Designing a nanobody against 2313_t:CDS:1

The site on this eukaryotic protein, 2313_t:CDS:1, posed a mixed chemical problem. Hydrophobic side chains lay between a strand and a helix, bordered by lysines, an arginine and a glutamate. A binder had to cover the oily surface while accommodating the charges and backbone groups around it. All structures and binding effects described here were inferred by computation, and none was observed in an experiment.

Target sequence: MSEQQANNSTNTSQAADDKKEGAEHINLKVVGNDHNEVFFKIKRTTQLKKLMEAYCERQGKAMASVRFLYDGERIQAHHTPAELDMEDGDAIDVMVEQLGGAVSF

Starting nanobody sequence: QVQLVESGGGLVQAGGSLRLSCGASGTVIGVKSVGWYRQASGKQRELVASIIGDDMMYYADSVKGRFTISRDNAKNTVYLQMNSLKPEDTAVYYCKASIYERGILVDYWGQGTQVTVSS

Folding the sequences together gives this model.
Amino acid sequence: MSEQQANNSTNTSQAADDKKEGAEHINLKVVGNDHNEVFFKIKRTTQLKKLMEAYCERQGKAMASVRFLYDGERIQAHHTPAELDMEDGDAIDVMVEQLGGAVSF
Amino acid sequence: QVQLVESGGGLVQAGGSLRLSCGASGTVIGVKSVGWYRQASGKQRELVASIIGDDMMYYADSVKGRFTISRDNAKNTVYLQMNSLKPEDTAVYYCKASIYERGILVDYWGQGTQVTVSS
Repeated sequence: MSEQQANNSTNTSQAADDKKEGAEHINLKVVGNDHNEVFFKIKRTTQLKKLMEAYCERQGKAMASVRFLYDGERIQAHHTPAELDMEDGDAIDVMVEQLGGAVSF
Repeated sequence: QVQLVESGGGLVQAGGSLRLSCGASGTVIGVKSVGWYRQASGKQRELVASIIGDDMMYYADSVKGRFTISRDNAKNTVYLQMNSLKPEDTAVYYCKASIYERGILVDYWGQGTQVTVSS
């Protein structure tokens, strides 16, 4: 029964210091291009689609308008934190999808 | 039809702790999410924490590290453990459940419980 392994000054872990969640859940920080941060705690086996949808709903953004990056690589909806070897306290970057070239003539 | 009842509010000194409970009456099946919102006097209601399914939680930046949302499915109850309370946490706290009913997502709100944190 331990807190998370987050050894950072922000102390984003331990949300439930009464239960070991580090084995099943990790804390992830989702960072928008405006530098705002949204914090999620998620099971390592949950598809990141769920996190991406929750972020977009919270921020009032359409899923199609953004992309999510981990270590510079695009996250696919079916990925899980475990598949991407994410660790407690890791960050996901949100970038604006480049608008498609709908150029009218 | 689901009815939500919050409990556990009260007066507490800064630095103290409270645990809020959100109990549901009736049969509760298909819960997508349960969230805790708060509304301070003169302010808009804001989302504080939510549990989505039983595998993901969200926390507002202002409470991260201090508040913990959890769920006891056996009791049909969602808890908000609030530690290191500050005067700015003073508000009426509301529980909202989003539940699938016949394939439609329906929101239910409790009546709220007052939390007052004195300095």

Residues are numbered sequentially along each chain, without an antibody numbering scheme. In the starting model, the nanobody bound mainly through CDR2, whose D55, M57 and Y59 made backbone hydrogen bonds to the target strand at K43, K41 and F39, respectively. Each variant was built on the running best, initially the starting design, and compared with it.

1. D55G removed a CDR2 aspartate that, besides its backbone bond, packed on target K43 and T46, hydrogen-bonded to T46 and formed a salt bridge with target K50. The substitution was expected to hurt binding. The variant could not be placed on the target with confidence. Glycine has no side chain to make those polar contacts, and its flexibility may also have loosened the loop.

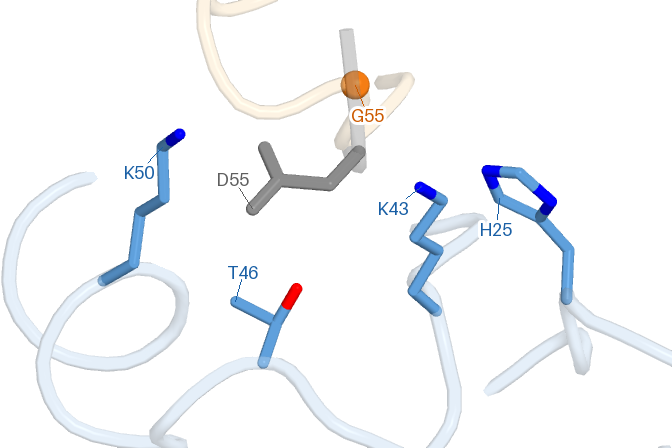
D55G laid onto the earlier pose near target H25, K43, T46 and K50, with the old side chain gray, the new residue orange and target residues blue. Dashes in these pictures mark polar contacts in a single prediction; the text goes by what most predictions agree on, which may be fewer bonds.

2. S33D put a negative charge in CDR1, where the serine had no consistent contact with the target. It was predicted to boost binding, and the variant became the running best. D33 sat close to the like charge of target E57, which would not itself be favorable, while the nanobody's S50 gained a hydrogen bond to target R58. The aspartate may have suited the largely positive surroundings, but its own contacts did not explain the gain.

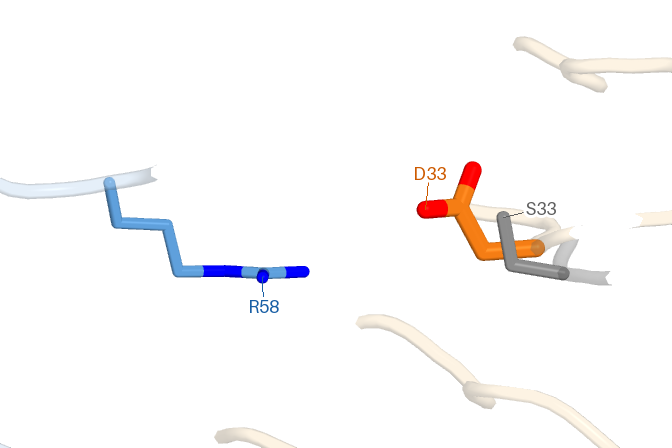
S33D shown with target R58.

3. M56E placed a carboxylate where the CDR2 methionine packed against target F40, I42, K50 and L51. Predicted binding diminished sharply, and no reliable bound arrangement emerged. Despite the nearby lysine, this pocket was mostly hydrophobic, and burying glutamate there probably cost more in lost hydration than any charge attraction could repay.

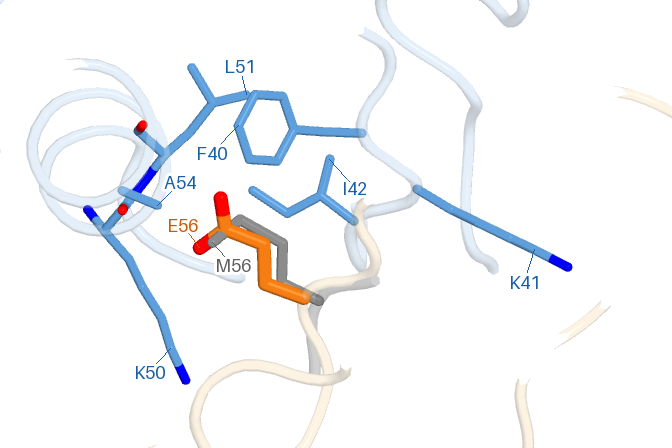
M56E laid onto the earlier pose among target F40, K41, I42, K50, L51 and A54.

4. Y59T shortened a CDR2 residue whose backbone hydrogen-bonded to that of target F39. This variant was expected to bind less well. T59 only grazed F39, and target R58 gained a hydrogen bond from the nanobody's Y58 while losing the one from S50. Threonine has the same backbone groups as tyrosine, so the lost pairing suggested that the side chain had helped hold the strand in place.

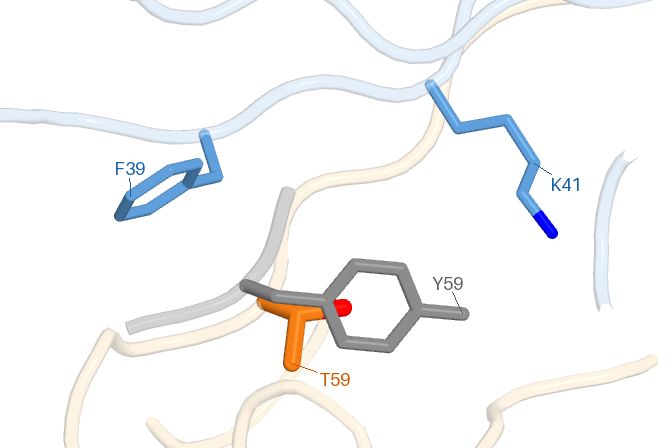
Y59T beside target F39 and K41.

5. D33Y exchanged the CDR1 aspartate near target E57 for a large, neutral ring. The substitution was predicted to hurt badly, and the model gave no trustworthy pose. Removing a like-charge pair was therefore not enough to improve the design. Since both serine and aspartate were accommodated here, tyrosine may simply have been too bulky.

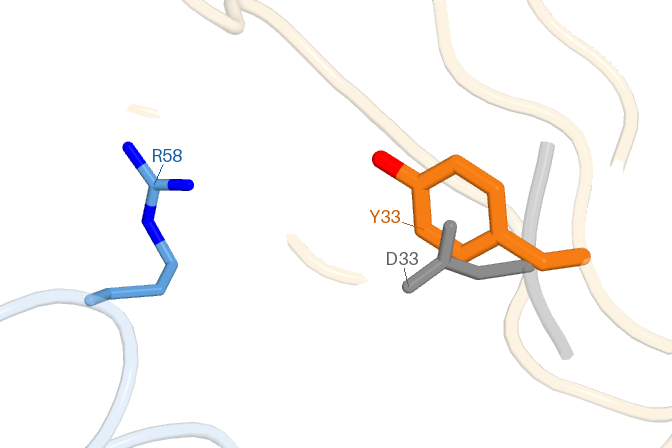
D33Y shown with target R58.

6. I52R introduced a positive charge at a CDR2 isoleucine that packed on target K50 and R58 and made a backbone hydrogen bond to K50. A large loss of binding was predicted. The variant's position on the target was left uncertain, but the chemistry suggested a cause: a hydrophobic group had been replaced by a cation between two other cations.

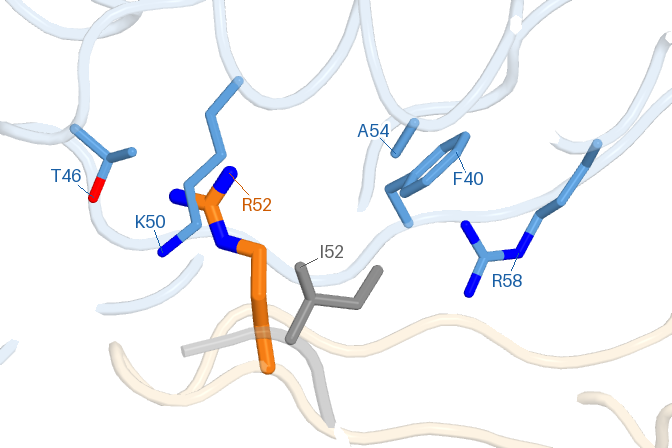
I52R laid onto the earlier pose near target F40, T46, K50, A54 and R58.

7. D55S put a small hydroxyl side chain in place of the aspartate that contacted target K43, T46 and K50. It was expected to diminish binding. S55 kept the backbone bond to K43 and the packing on K43 and T46, but lost the hydrogen bond to T46 and offered K50 only a hydrogen bond instead of a salt bridge. The bonds from nanobody S50 to target R58 and from nanobody I52 to target K50 also disappeared. A neutral group apparently anchored the loop less effectively than a carboxylate.

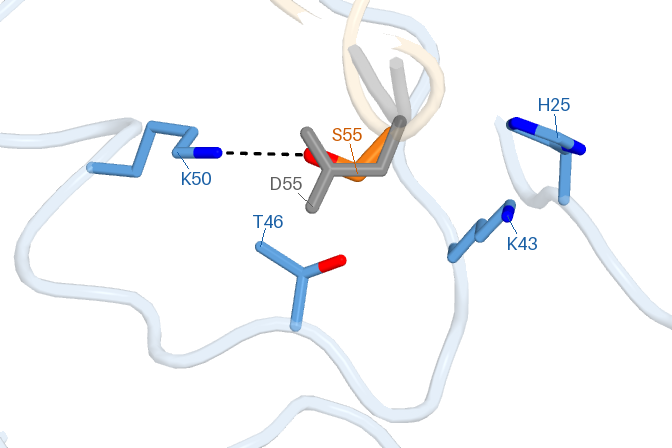
D55S with target H25, K43, T46 and K50.

8. D54K reversed the charge of a CDR2 residue that only brushed target K43 and K50. Binding was predicted to suffer greatly, and the complex could not be modelled with confidence. Charges act beyond direct contact, so the aspartate may have attracted both target lysines, whereas a lysine in its place would repel them.

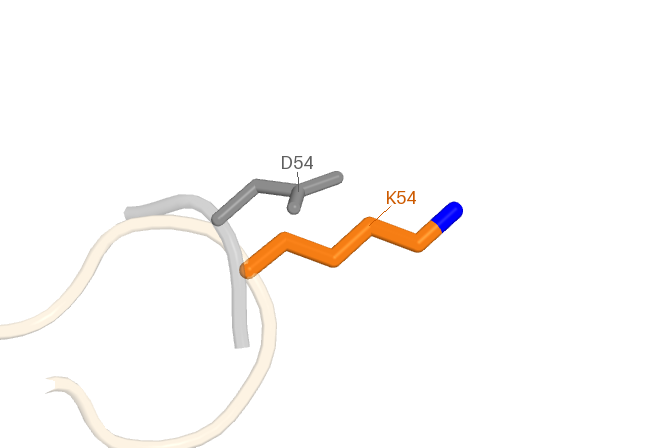
Close-up of D54K, with no target residue near enough to be drawn.

9. Y59V substituted a branched hydrophobic residue for the tyrosine paired with the backbone of target F39. The change was expected to hurt. Like threonine, valine lost the backbone bond and scarcely reached F39. Both residues generally favor strands, so strand preference alone seemed insufficient, and tyrosine's size or shape probably mattered.

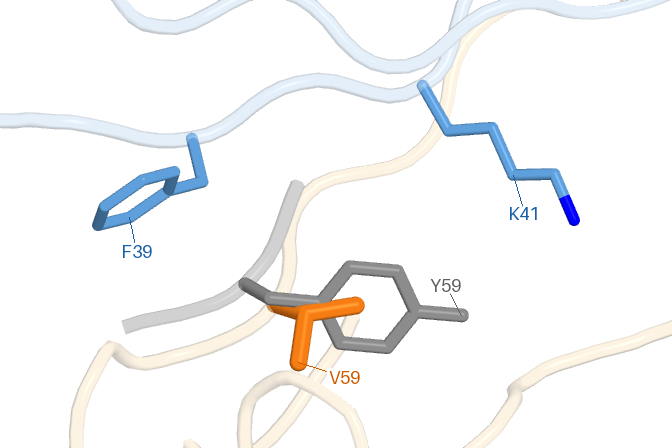
Y59V beside target F39 and K41.

10. G53Y added an aromatic ring to a CDR2 glycine that had only slight contact with target K50. It was predicted to diminish binding severely. Y53 did pack on K50, but nanobody I52 lost its backbone bond to that lysine and D55 lost its packing against it. Framework D61 also came away from target F39. The ring probably displaced its neighbors or altered a turn that needed glycine, so the new contact came at the expense of existing ones.

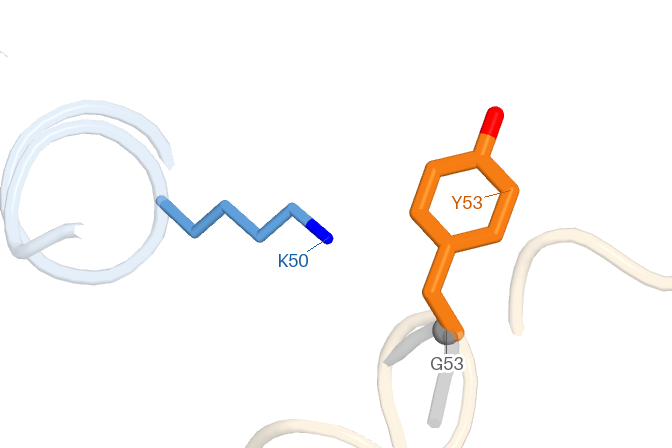
G53Y near target K50, with the old binder laid onto the new pose.

11. D55N kept nearly the same shape but removed the charge from the residue that hydrogen-bonded to target T46 and formed the salt bridge with K50. This substitution was expected to hurt a great deal, and no dependable pose was found. Together with glycine and serine, it pointed to the negative charge as the important feature. The contacts did not explain why asparagine fared worse than those smaller residues.

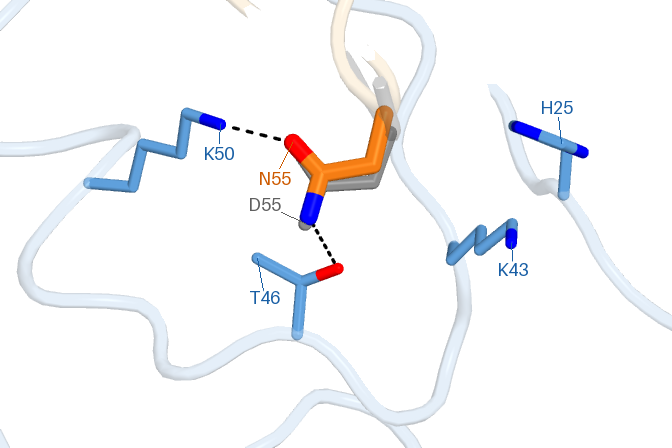
D55N with target H25, K43, T46 and K50.

12. K32S removed a CDR1 lysine that formed a salt bridge with target E57. The predicted result was much weaker binding, with no well-defined placement on the target. Serine was too short and lacked the charge to replace that link. The lysine may also have offset the repulsion between nanobody D33 and target E57.

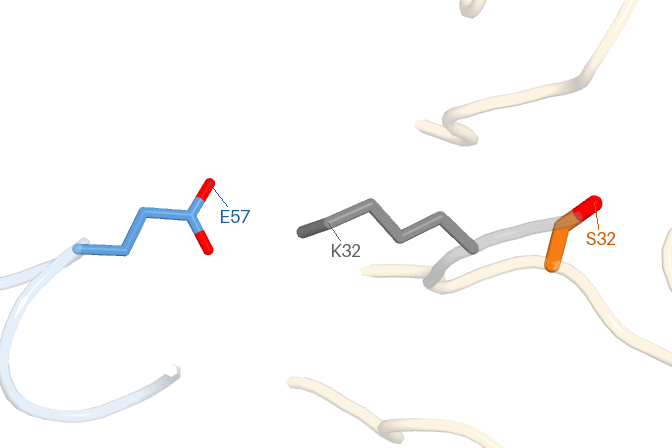
K32S laid onto the earlier pose near target E57.

13. I52F enlarged the hydrophobic residue that packed on target K50 and R58 and bonded to K50 through its backbone. The substitution was expected to help, and it joined S33D in the running best. F52 gave up those contacts and packed on A54 of the target helix. Nanobody D54 gained a backbone hydrogen bond to target H25, while nanobody S50 lost its bond to R58. Alanine's small side chain plausibly left room for a flat ring, which added hydrophobic cover without the charge that arginine had brought.

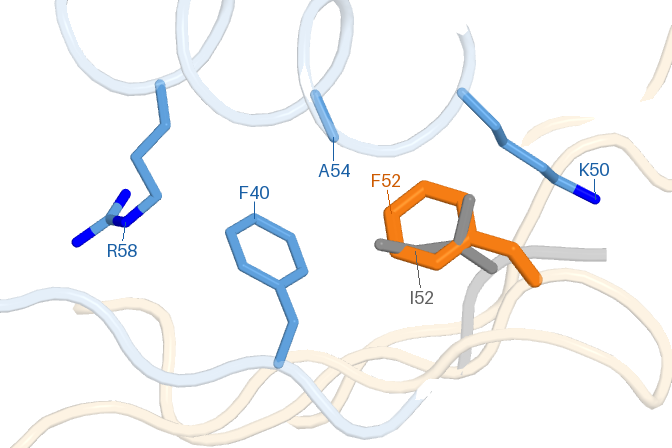
I52F with target F40, K50, A54 and R58.

14. D55R reversed the charge of the aspartate that packed on target K43, T46 and K50 and bridged to K50. It was predicted to diminish binding drastically. No convincing complex was obtained. Arginine would replace attraction to the target lysines with repulsion, consistent with the losses predicted for every neutral substitution tried here.

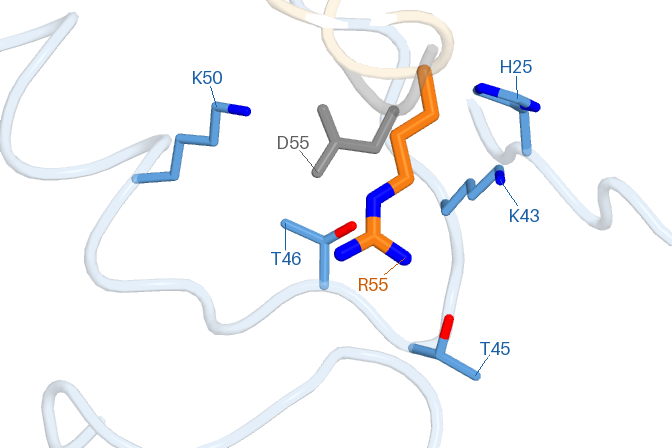
D55R laid onto the earlier pose near target H25, K43, T45, T46 and K50.

15. M56L exchanged the flexible methionine against target F40, I42, K50 and L51 for a branched residue of similar size. A boost in binding was predicted, and the substitution was carried forward with S33D and I52F. L56 touched the same residues, but the pose shifted. Nanobody F52 gained a backbone hydrogen bond to target K50, and framework D61 no longer sat near the like charge of target E37. Leucine probably filled the pocket in a way that seated the surrounding interface better.

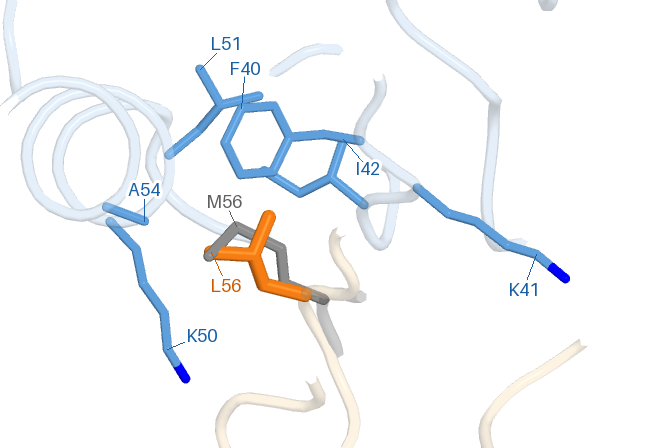
M56L among target F40, K41, I42, K50, L51 and A54.

16. L56V shortened the side chain that packed on target F40, I42, K50 and L51. It was expected to hurt binding heavily. V56 kept its contacts with I42, K50 and L51 but no longer reached F40, and nanobody F52 lost its backbone bond to K50. Hydrophobicity alone appeared insufficient, and the pocket seemed to need the reach of leucine or methionine.

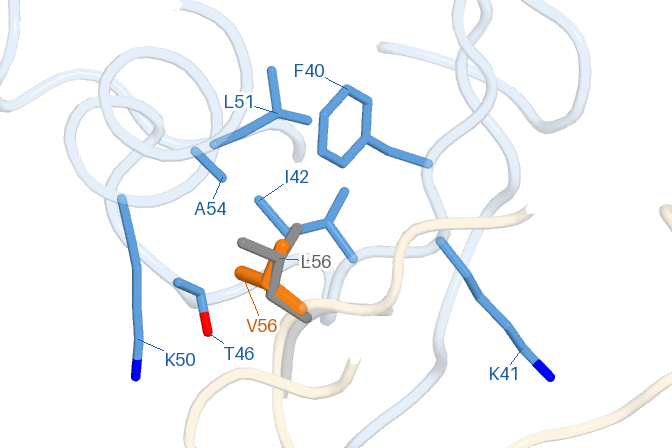
L56V among target F40, K41, I42, T46, K50, L51 and A54.

The best design overall was S33D+I52F+M56L. It was predicted to bind far better than the starting nanobody, and its interface was modelled with confidence.

Final nanobody sequence: QVQLVESGGGLVQAGGSLRLSCGASGTVIGVKDVGWYRQASGKQRELVASIFGDDLMYYADSVKGRFTISRDNAKNTVYLQMNSLKPEDTAVYYCKASIYERGILVDYWGQGTQVTVSS

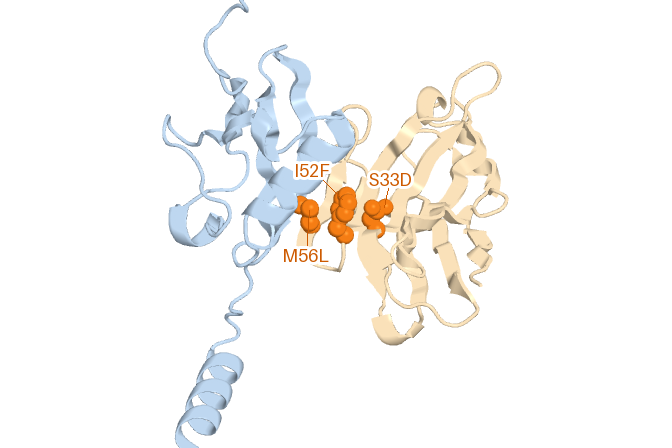
The final complex, with the target pale blue, the nanobody pale orange and the side chains that differ from the start as orange spheres.

The predictions favored a binder that paired its CDR2 backbone with target F39, K41 and K43 and filled the hydrophobic space beside that strand. Leucine at nanobody position 56 best suited the pocket formed by target F40, I42, K50 and L51, and phenylalanine at 52 covered target A54. Tyrosine at 59 preserved the strand pairing. Nanobody M57 packed on target H25 and K41, Y58 on V38, F40 and R58, and framework D61 and K64 on F39, although none of these binder positions was varied.

Around that core, the predictions favored aspartate at nanobody position 55 for target T46 and K50, aspartate at 54 near the target lysines, and lysine at 32 for target E57. Aspartate was also preferred at 33, for less clear reasons. They argued against positive charge at binder positions 52, 54 and 55, a neutral residue at 55, a charged or undersized side chain at 56, short branched residues at 59, bulky rings at 33 and 53, and loss of the lysine at 32.